The target was thioredoxin 1 from Pseudomonadota: MAEIISLGTDNFSRVVNHGLDEAVIYFFASWCRPCRTMRPVFDELVLRGLPSGVSFGIVDIGQAPTIAQTYGIRSVPSVGIFRQGKLLAVVPGEVSIDEVLSRVQRALGPQFL

The starting binder was a nanobody of 121 residues: QVQLVESGGGLVQAGGSLRLSCAASGFTSGIVMMHWYRQAPGKEREWVAAIDVVEDSTHYADSVKGRFTISRDNAKNTVYLQMNSLKPEDTAVYYCNVWNLVTPTEFEPYWGQGTQVTVSS

The site ran from the target's Ser30–Pro34, which includes an exposed Trp31, across Asp60–Gln69 to the loop Ile73–Pro77. With each chain numbered sequentially, the binder's Val32, Met33, Val54, Trp99, Leu101 and Phe107 surrounded that tryptophan, while its CDR3 formed backbone hydrogen bonds with the loop. All structures and binding effects here were computed rather than measured, and may be mistaken. The starting binder served as the first baseline.

In trial 1, histidine 59 to tyrosine with phenylalanine 107 to leucine was a large step backward in predicted binding. No reliable pose emerged. In CDR2, His59 had hydrogen-bonded to the target's Gln63; in CDR3, Phe107 had rested against the target's Trp31, Ile61, Arg74 and Ser75. Leucine may have covered that surface poorly, but neither mutation was isolated.

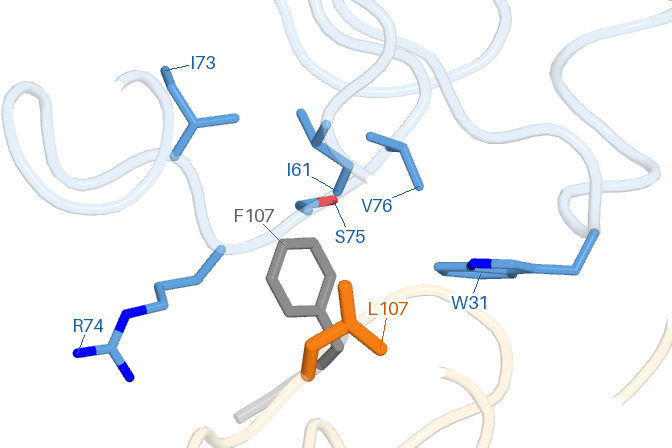
Phenylalanine 107 to leucine near the target's Trp31, Ile61 and Arg74, with the old side chain gray, the new one orange and target residues blue. Here and below, any dashes link polar atoms that lie close in one sampled model; the discussion ignores those that don't recur across predictions.

In trial 2, the binder carrying aspartate 52 to proline, threonine 105 to serine and glutamate 106 to arginine showed essentially unchanged predicted affinity. Pro52 gave up a hydrogen bond to the target's Ser30, but the binder's Glu55 gained bonds to Ser30 and Gln63, perhaps compensating. Ser105 lost contact with the target's Pro34 yet kept its backbone bonds to Ser75 and Val76. Binder position 106 remained peripheral.

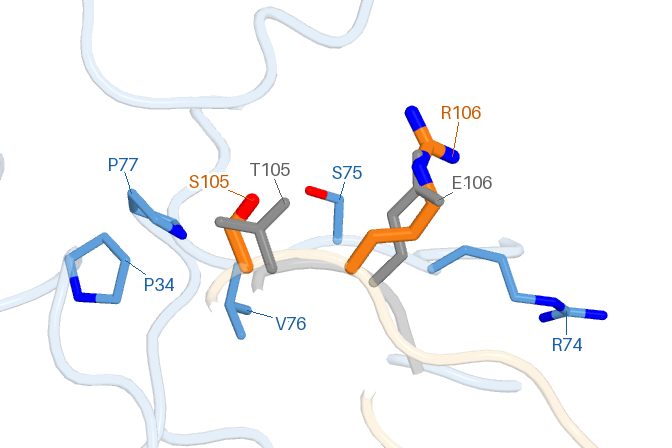
Threonine 105 to serine and glutamate 106 to arginine beside the target's Pro34 and Arg74–Pro77.

With histidine 35 to valine, aspartate 52 to leucine and threonine 105 to lysine in trial 3, modelled recognition of the target was much poorer. The complex could not be placed with confidence. His35 of CDR1 had lain against the target's Pro65, and valine might have fallen short, while a long lysine could have crowded the target's Pro34 and Val76.

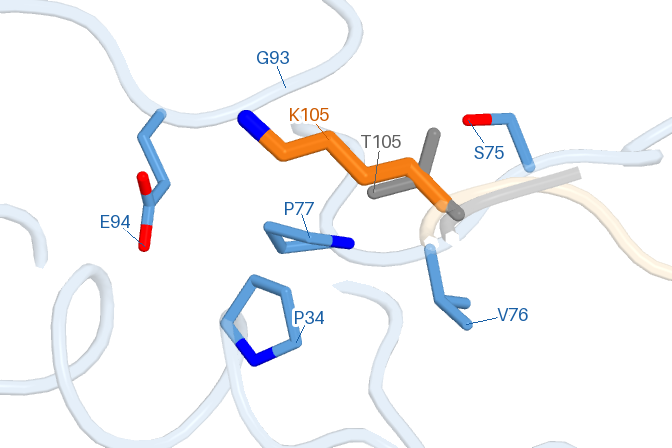
Threonine 105 to lysine, overlaid on the earlier pose, near the target's Pro34 and Val76.

With methionine 33 to serine, leucine 101 to phenylalanine and phenylalanine 107 to valine in trial 4, the binder was predicted to hold the target far less firmly. All three original side chains had touched the target's Trp31. Shrinking two and enlarging the third plausibly spoiled that enclosure, although no dependable pose was available to show it.

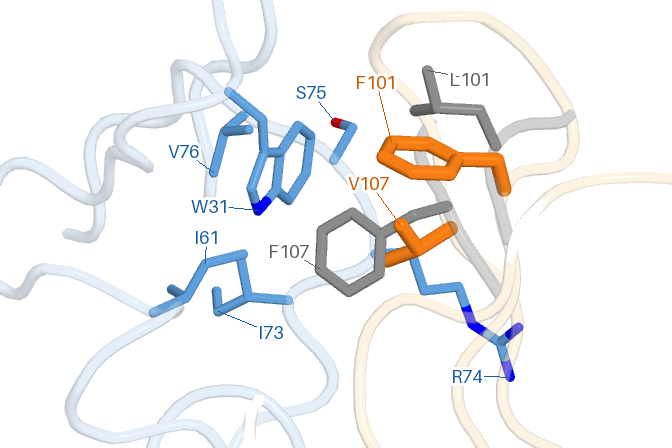
Phenylalanine 107 to valine and leucine 101 to phenylalanine around the target's Trp31 and Ile61.

For threonine 105 to tryptophan with glutamate 106 to lysine, in trial 5, the computed effect on binding was strongly unfavorable. The binding mode became uncertain. Since binder position 106 had accepted a positive charge in trial 2, suspicion fell on the bulky indole, introduced where the binder's backbone paired with the target's Val76.

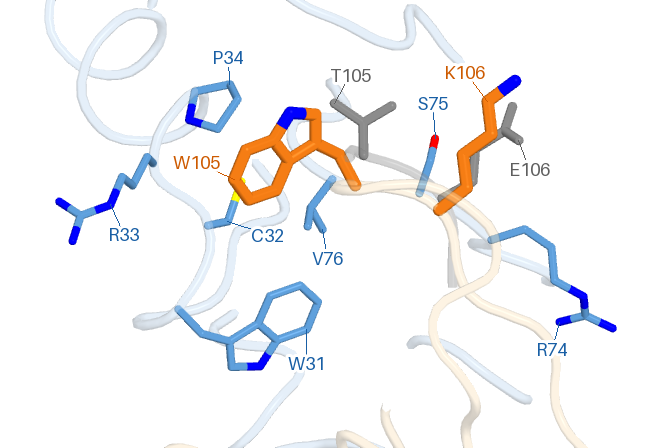
Threonine 105 to tryptophan and glutamate 106 to lysine near the target's Pro34, Ser75 and Val76.

In trial 6, methionine 33 to tyrosine sharply weakened predicted engagement with the target. This mutation alone left no credible pose. Met33 of CDR1 had fitted against the target's Trp31 and Gly62, a space that apparently suited a flexible chain better than a rigid ring.

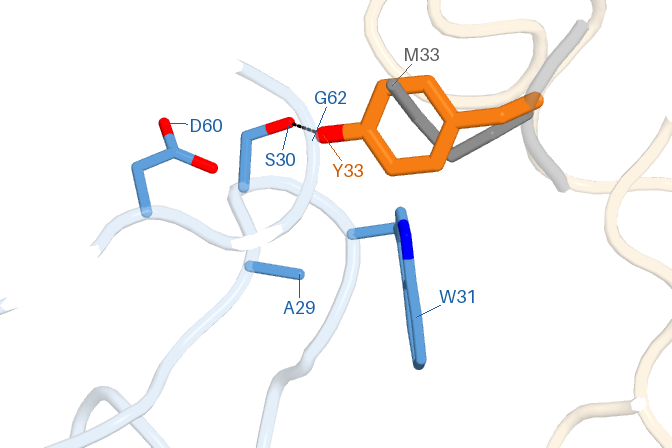
Methionine 33 to tyrosine beside the target's Trp31 and Gly62.

Trial 7 combined histidine 59 to threonine, leucine 101 to glutamine and threonine 105 to lysine, a major setback in predicted binding. No trustworthy arrangement was found. Threonine may not have reached the target's Gln63, glutamine put a polar group where leucine had met the target's Trp31, and Lys105 recurred from trial 3. Their contributions could not be separated.

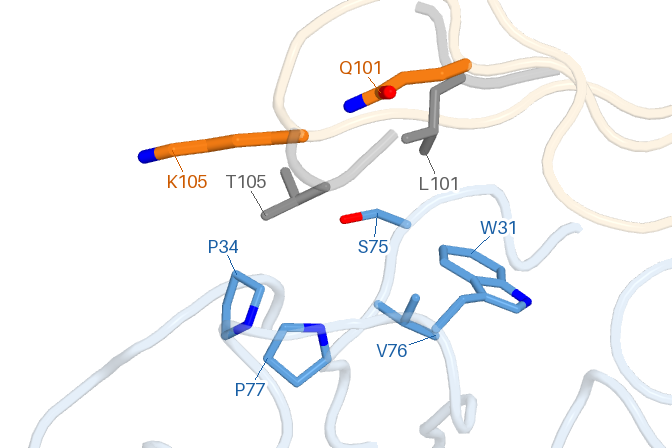
Threonine 105 to lysine and leucine 101 to glutamine, overlaid on the earlier pose, near the target's Trp31, Pro34 and Val76.

In trial 8, the binder carrying proline 109 to glutamate showed a large gain in predicted affinity. Pro109, late in CDR3, had simply rested against the target's Arg74, whereas glutamate formed a salt bridge with it. That charge pairing probably explained the gain, despite the loss of contact between the binder's Phe107 and the target's Ser75. This variant became the baseline.

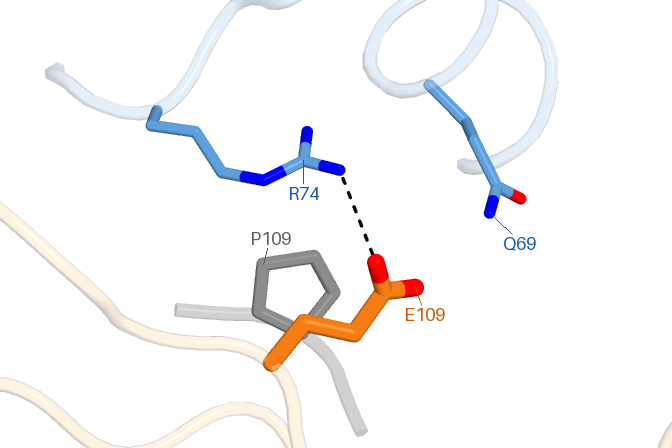
Proline 109 to glutamate with the target's Gln69 and Arg74.

With histidine 59 to methionine in trial 9, modelled recognition was intact. Both side chains lay against the target's Gln63, and histidine no longer hydrogen-bonded to it in this baseline, so methionine seemingly had little to replace. The mutation was not retained.

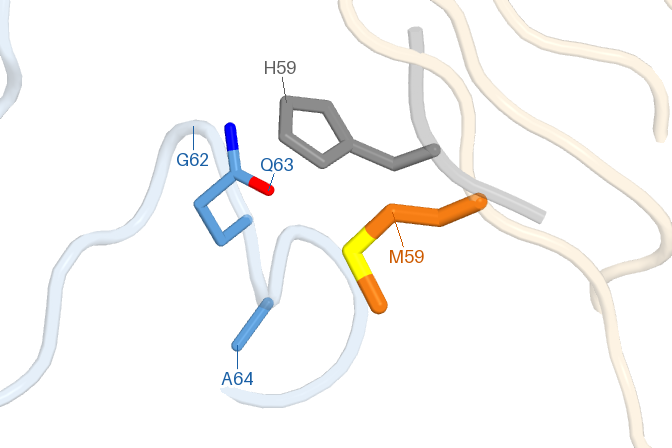
Histidine 59 to methionine beside the target's Gln63.

With valine 32 to arginine, aspartate 52 to tyrosine and glutamate 109 to aspartate in trial 10, the predicted hold on the target was far weaker. The pose was unresolved. Val32 had touched the target's Trp31 and Asp52 had bonded to its Ser30, and both replacements were much larger. The shorter Asp109 may also have struggled to reach the target's Arg74.

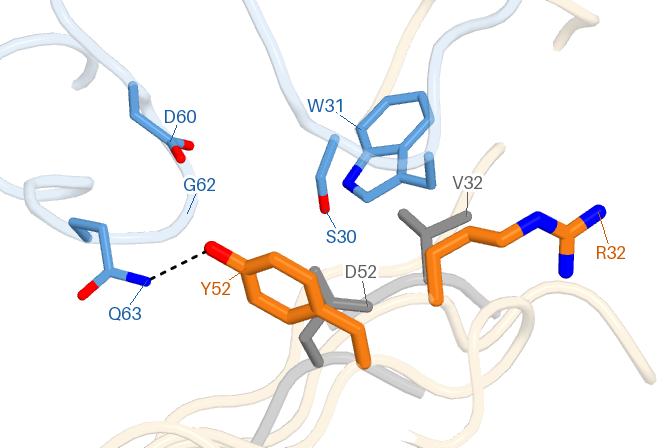
Aspartate 52 to tyrosine and valine 32 to arginine near the target's Ser30, Trp31 and Asp60.

In trial 11, phenylalanine 107 to tryptophan had no appreciable computed effect on binding. The larger ring kept contact with the target's Trp31, Ile61 and Arg74 and added Ile73, Ser75 and Val76. However, backbone hydrogen bonds to the target's Arg74 and, from the binder's Thr105, to Ser75 disappeared, perhaps offsetting the wider coverage. Phenylalanine stayed.

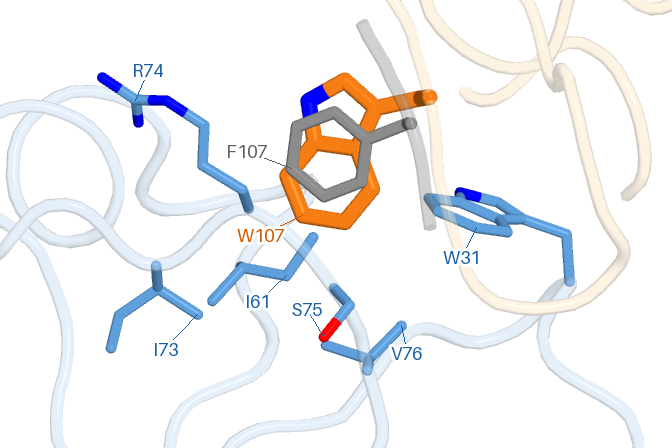
Phenylalanine 107 to tryptophan against the target's Trp31, Ile61 and Ile73–Val76.

In trial 12, methionine 33 to tryptophan with proline 104 to tryptophan made predicted engagement fade markedly. The binder's Trp33 met the target's Gly62 and Gln63 but abandoned Trp31. Its Trp104 lay against the target's Arg33, where proline had only grazed Pro34 and Val76. Losing methionine's fit was a plausible cause, given trial 6.

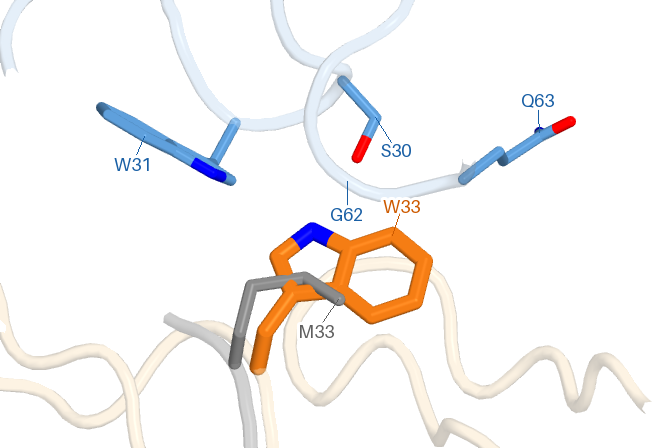
Methionine 33 to tryptophan near the target's Trp31, Gly62 and Gln63.

In trial 13, valine 32 to proline with threonine 105 to serine fell far behind the baseline in predicted binding. No convincing pose remained. Ser105 had been tolerated among the mutations of trial 2, which pointed tentatively to proline distorting CDR1 where valine had touched the target's Trp31.

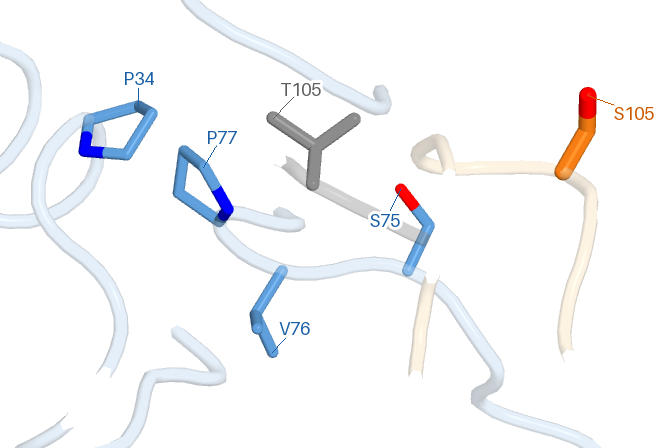
Threonine 105 to serine, overlaid on the earlier pose, near the target's Pro34 and Val76.

In trial 14, the binder carrying methionine 33 to isoleucine showed a steep loss of predicted affinity. Isoleucine still touched the target's Gly62 but missed Trp31, and the binder's Trp99 also lost contact with Trp31. Hydrophobicity alone was evidently insufficient; methionine's unbranched, flexible reach seemed to matter.

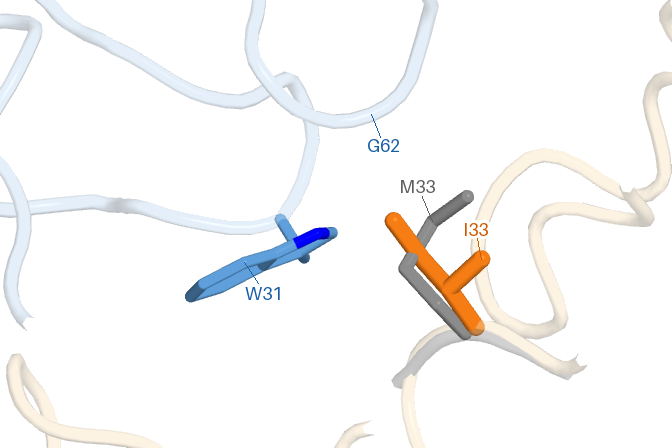
Methionine 33 to isoleucine with the target's Trp31 and Gly62.

With leucine 101 to aspartate and threonine 105 to aspartate in trial 15, modelled recognition was much poorer. The binder found no reliable position. The original residues had met nonpolar parts of the target, Trp31 for Leu101 and Pro34 and Val76 for Thr105, where stripping water from carboxylates would probably be costly.

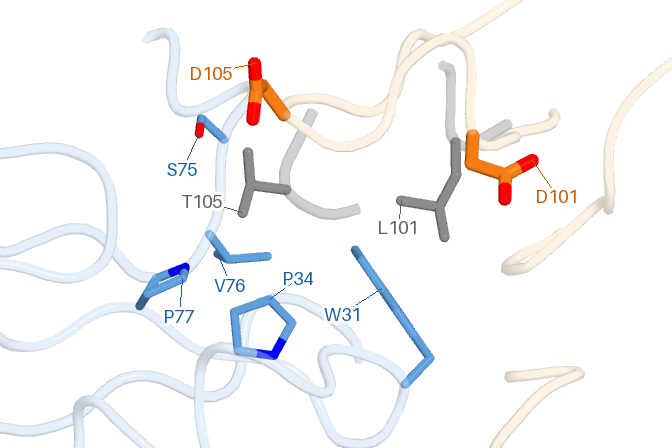
Threonine 105 to aspartate and leucine 101 to aspartate, overlaid on the earlier pose, near the target's Trp31, Pro34 and Val76.

With proline 104 to tryptophan and phenylalanine 107 to aspartate in trial 16, the binder was expected to grip far less firmly. Its placement was again uncertain. Aspartate put a charge where a ring had covered the target's Trp31 and Ile61, a likely mismatch, though Trp104 may have contributed.

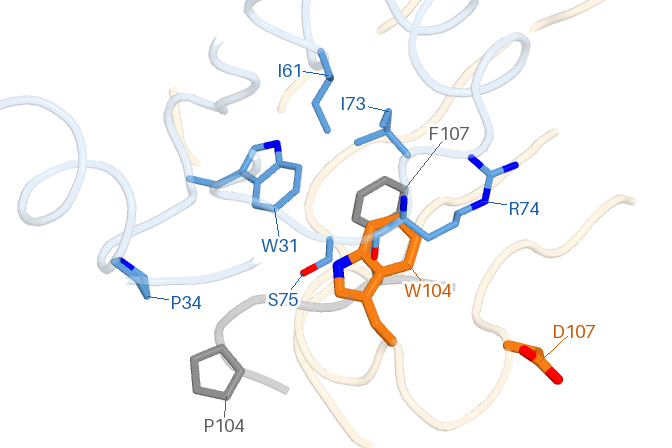
Proline 104 to tryptophan and phenylalanine 107 to aspartate, overlaid on the earlier pose, near the target's Trp31, Pro34 and Ile61.

For aspartate 52 to asparagine with tryptophan 99 to tyrosine, in trial 17, the computed effect on binding was favorable. Asn52 traded the bond to the target's Ser30 for one to the backbone of Gly62, and the binder's Met33 and Ala50 gained contact with the target's Pro65. Tyr99 kept only the target's Ala68, losing Trp31, Ile61 and Pro65. Removing a negative charge near the target's Asp60 may have helped, but the mixed contacts did not settle the cause. Both mutations entered the baseline.

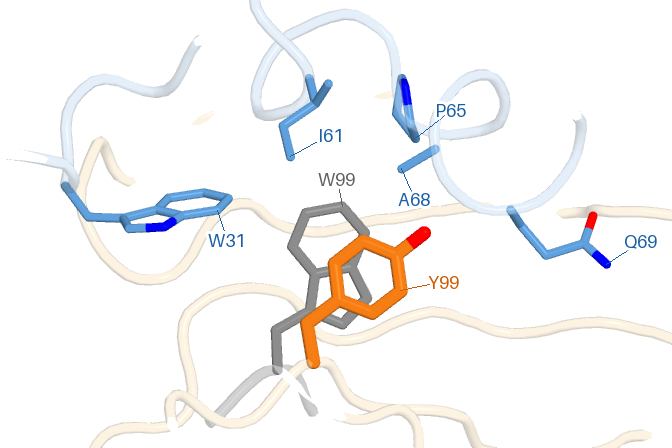
Tryptophan 99 to tyrosine near the target's Trp31, Ile61, Pro65 and Ala68.

In trial 18, asparagine 52 to methionine, serine 57 to arginine and tyrosine 99 to phenylalanine together weakened predicted engagement. Met52 and Arg57 forfeited hydrogen bonds to the target's Gly62 and Gln63, respectively. Although Met52 lay against the target's Gly62 and Pro65, and Phe99 added Gln69 and Arg74, the binder's Met33 lost its contacts, possibly displaced by the new methionine.

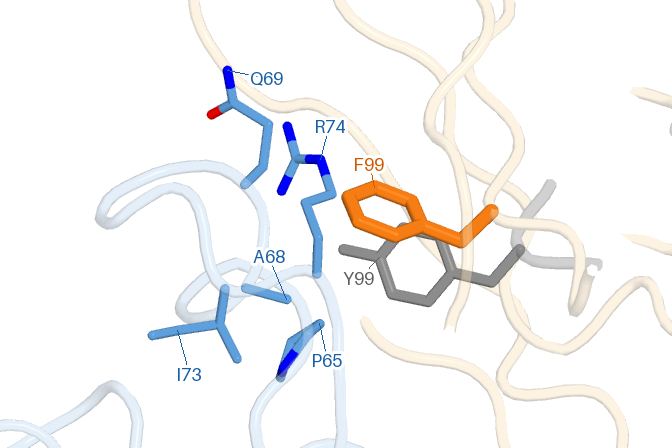
Tyrosine 99 to phenylalanine near the target's Ala68, Gln69 and Arg74.

In trial 19, histidine 59 to methionine, tyrosine 99 to tryptophan and proline 104 to aspartate improved on the baseline in predicted binding. Trp99 recovered the target's Trp31, Ile61 and Pro65. Met59 touched the target's Gln63 and Pro65 without histidine's hydrogen bond, and Asp104 settled against Pro34, where proline had merely brushed the target's Cys32. The restored indole was a plausible contributor, but was not isolated. All three mutations were kept.

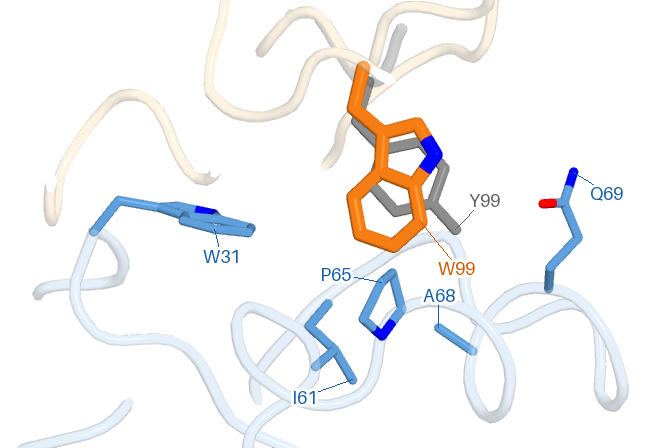
Tyrosine 99 to tryptophan with the target's Trp31, Ile61, Pro65 and Ala68.

This last variant was the best overall, with a confidently modelled interface and predicted binding far better than at the start. It differed by Asn52, Met59, Asp104 and Glu109: QVQLVESGGGLVQAGGSLRLSCAASGFTSGIVMMHWYRQAPGKEREWVAAINVVEDSTMYADSVKGRFTISRDNAKNTVYLQMNSLKPEDTAVYYCNVWNLVTDTEFEEYWGQGTQVTVSS

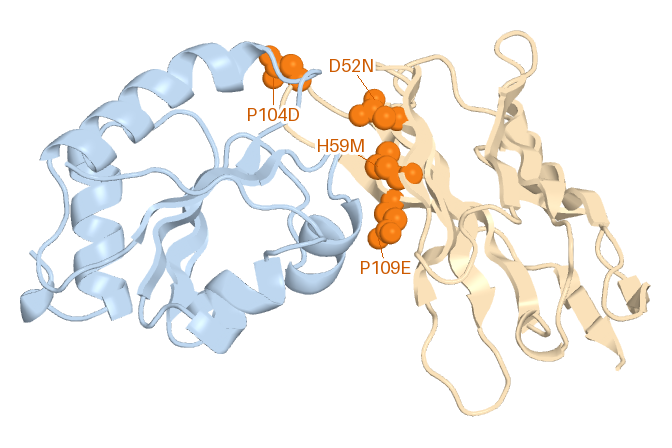
The final complex, with the target pale blue, the binder pale orange and side chains differing from the start as orange spheres.

The predictions favored a binder that enclosed the target's Trp31 with nonpolar side chains and answered its Arg74 with a glutamate at position 109, the only mutation to bring a predicted gain on its own. Around Trp31, they favored the binder's Met33 most clearly, alongside Val32, Leu101 and Trp99. Binder position 107 suited an aromatic ring over the target's Ile61, and position 105 a small, uncharged residue whose backbone paired with the target's Val76. Asn52 offered a neutral hydrogen-bonding partner for the target's Gly62 backbone, while binder positions 59 and 106 allowed some variation. The predictions argued against rings or branching at binder position 33 and, less certainly because the mutations came in combinations, against bulk or charge at 105, polar groups at 101, nonaromatic residues at 107, and proline or arginine at 32.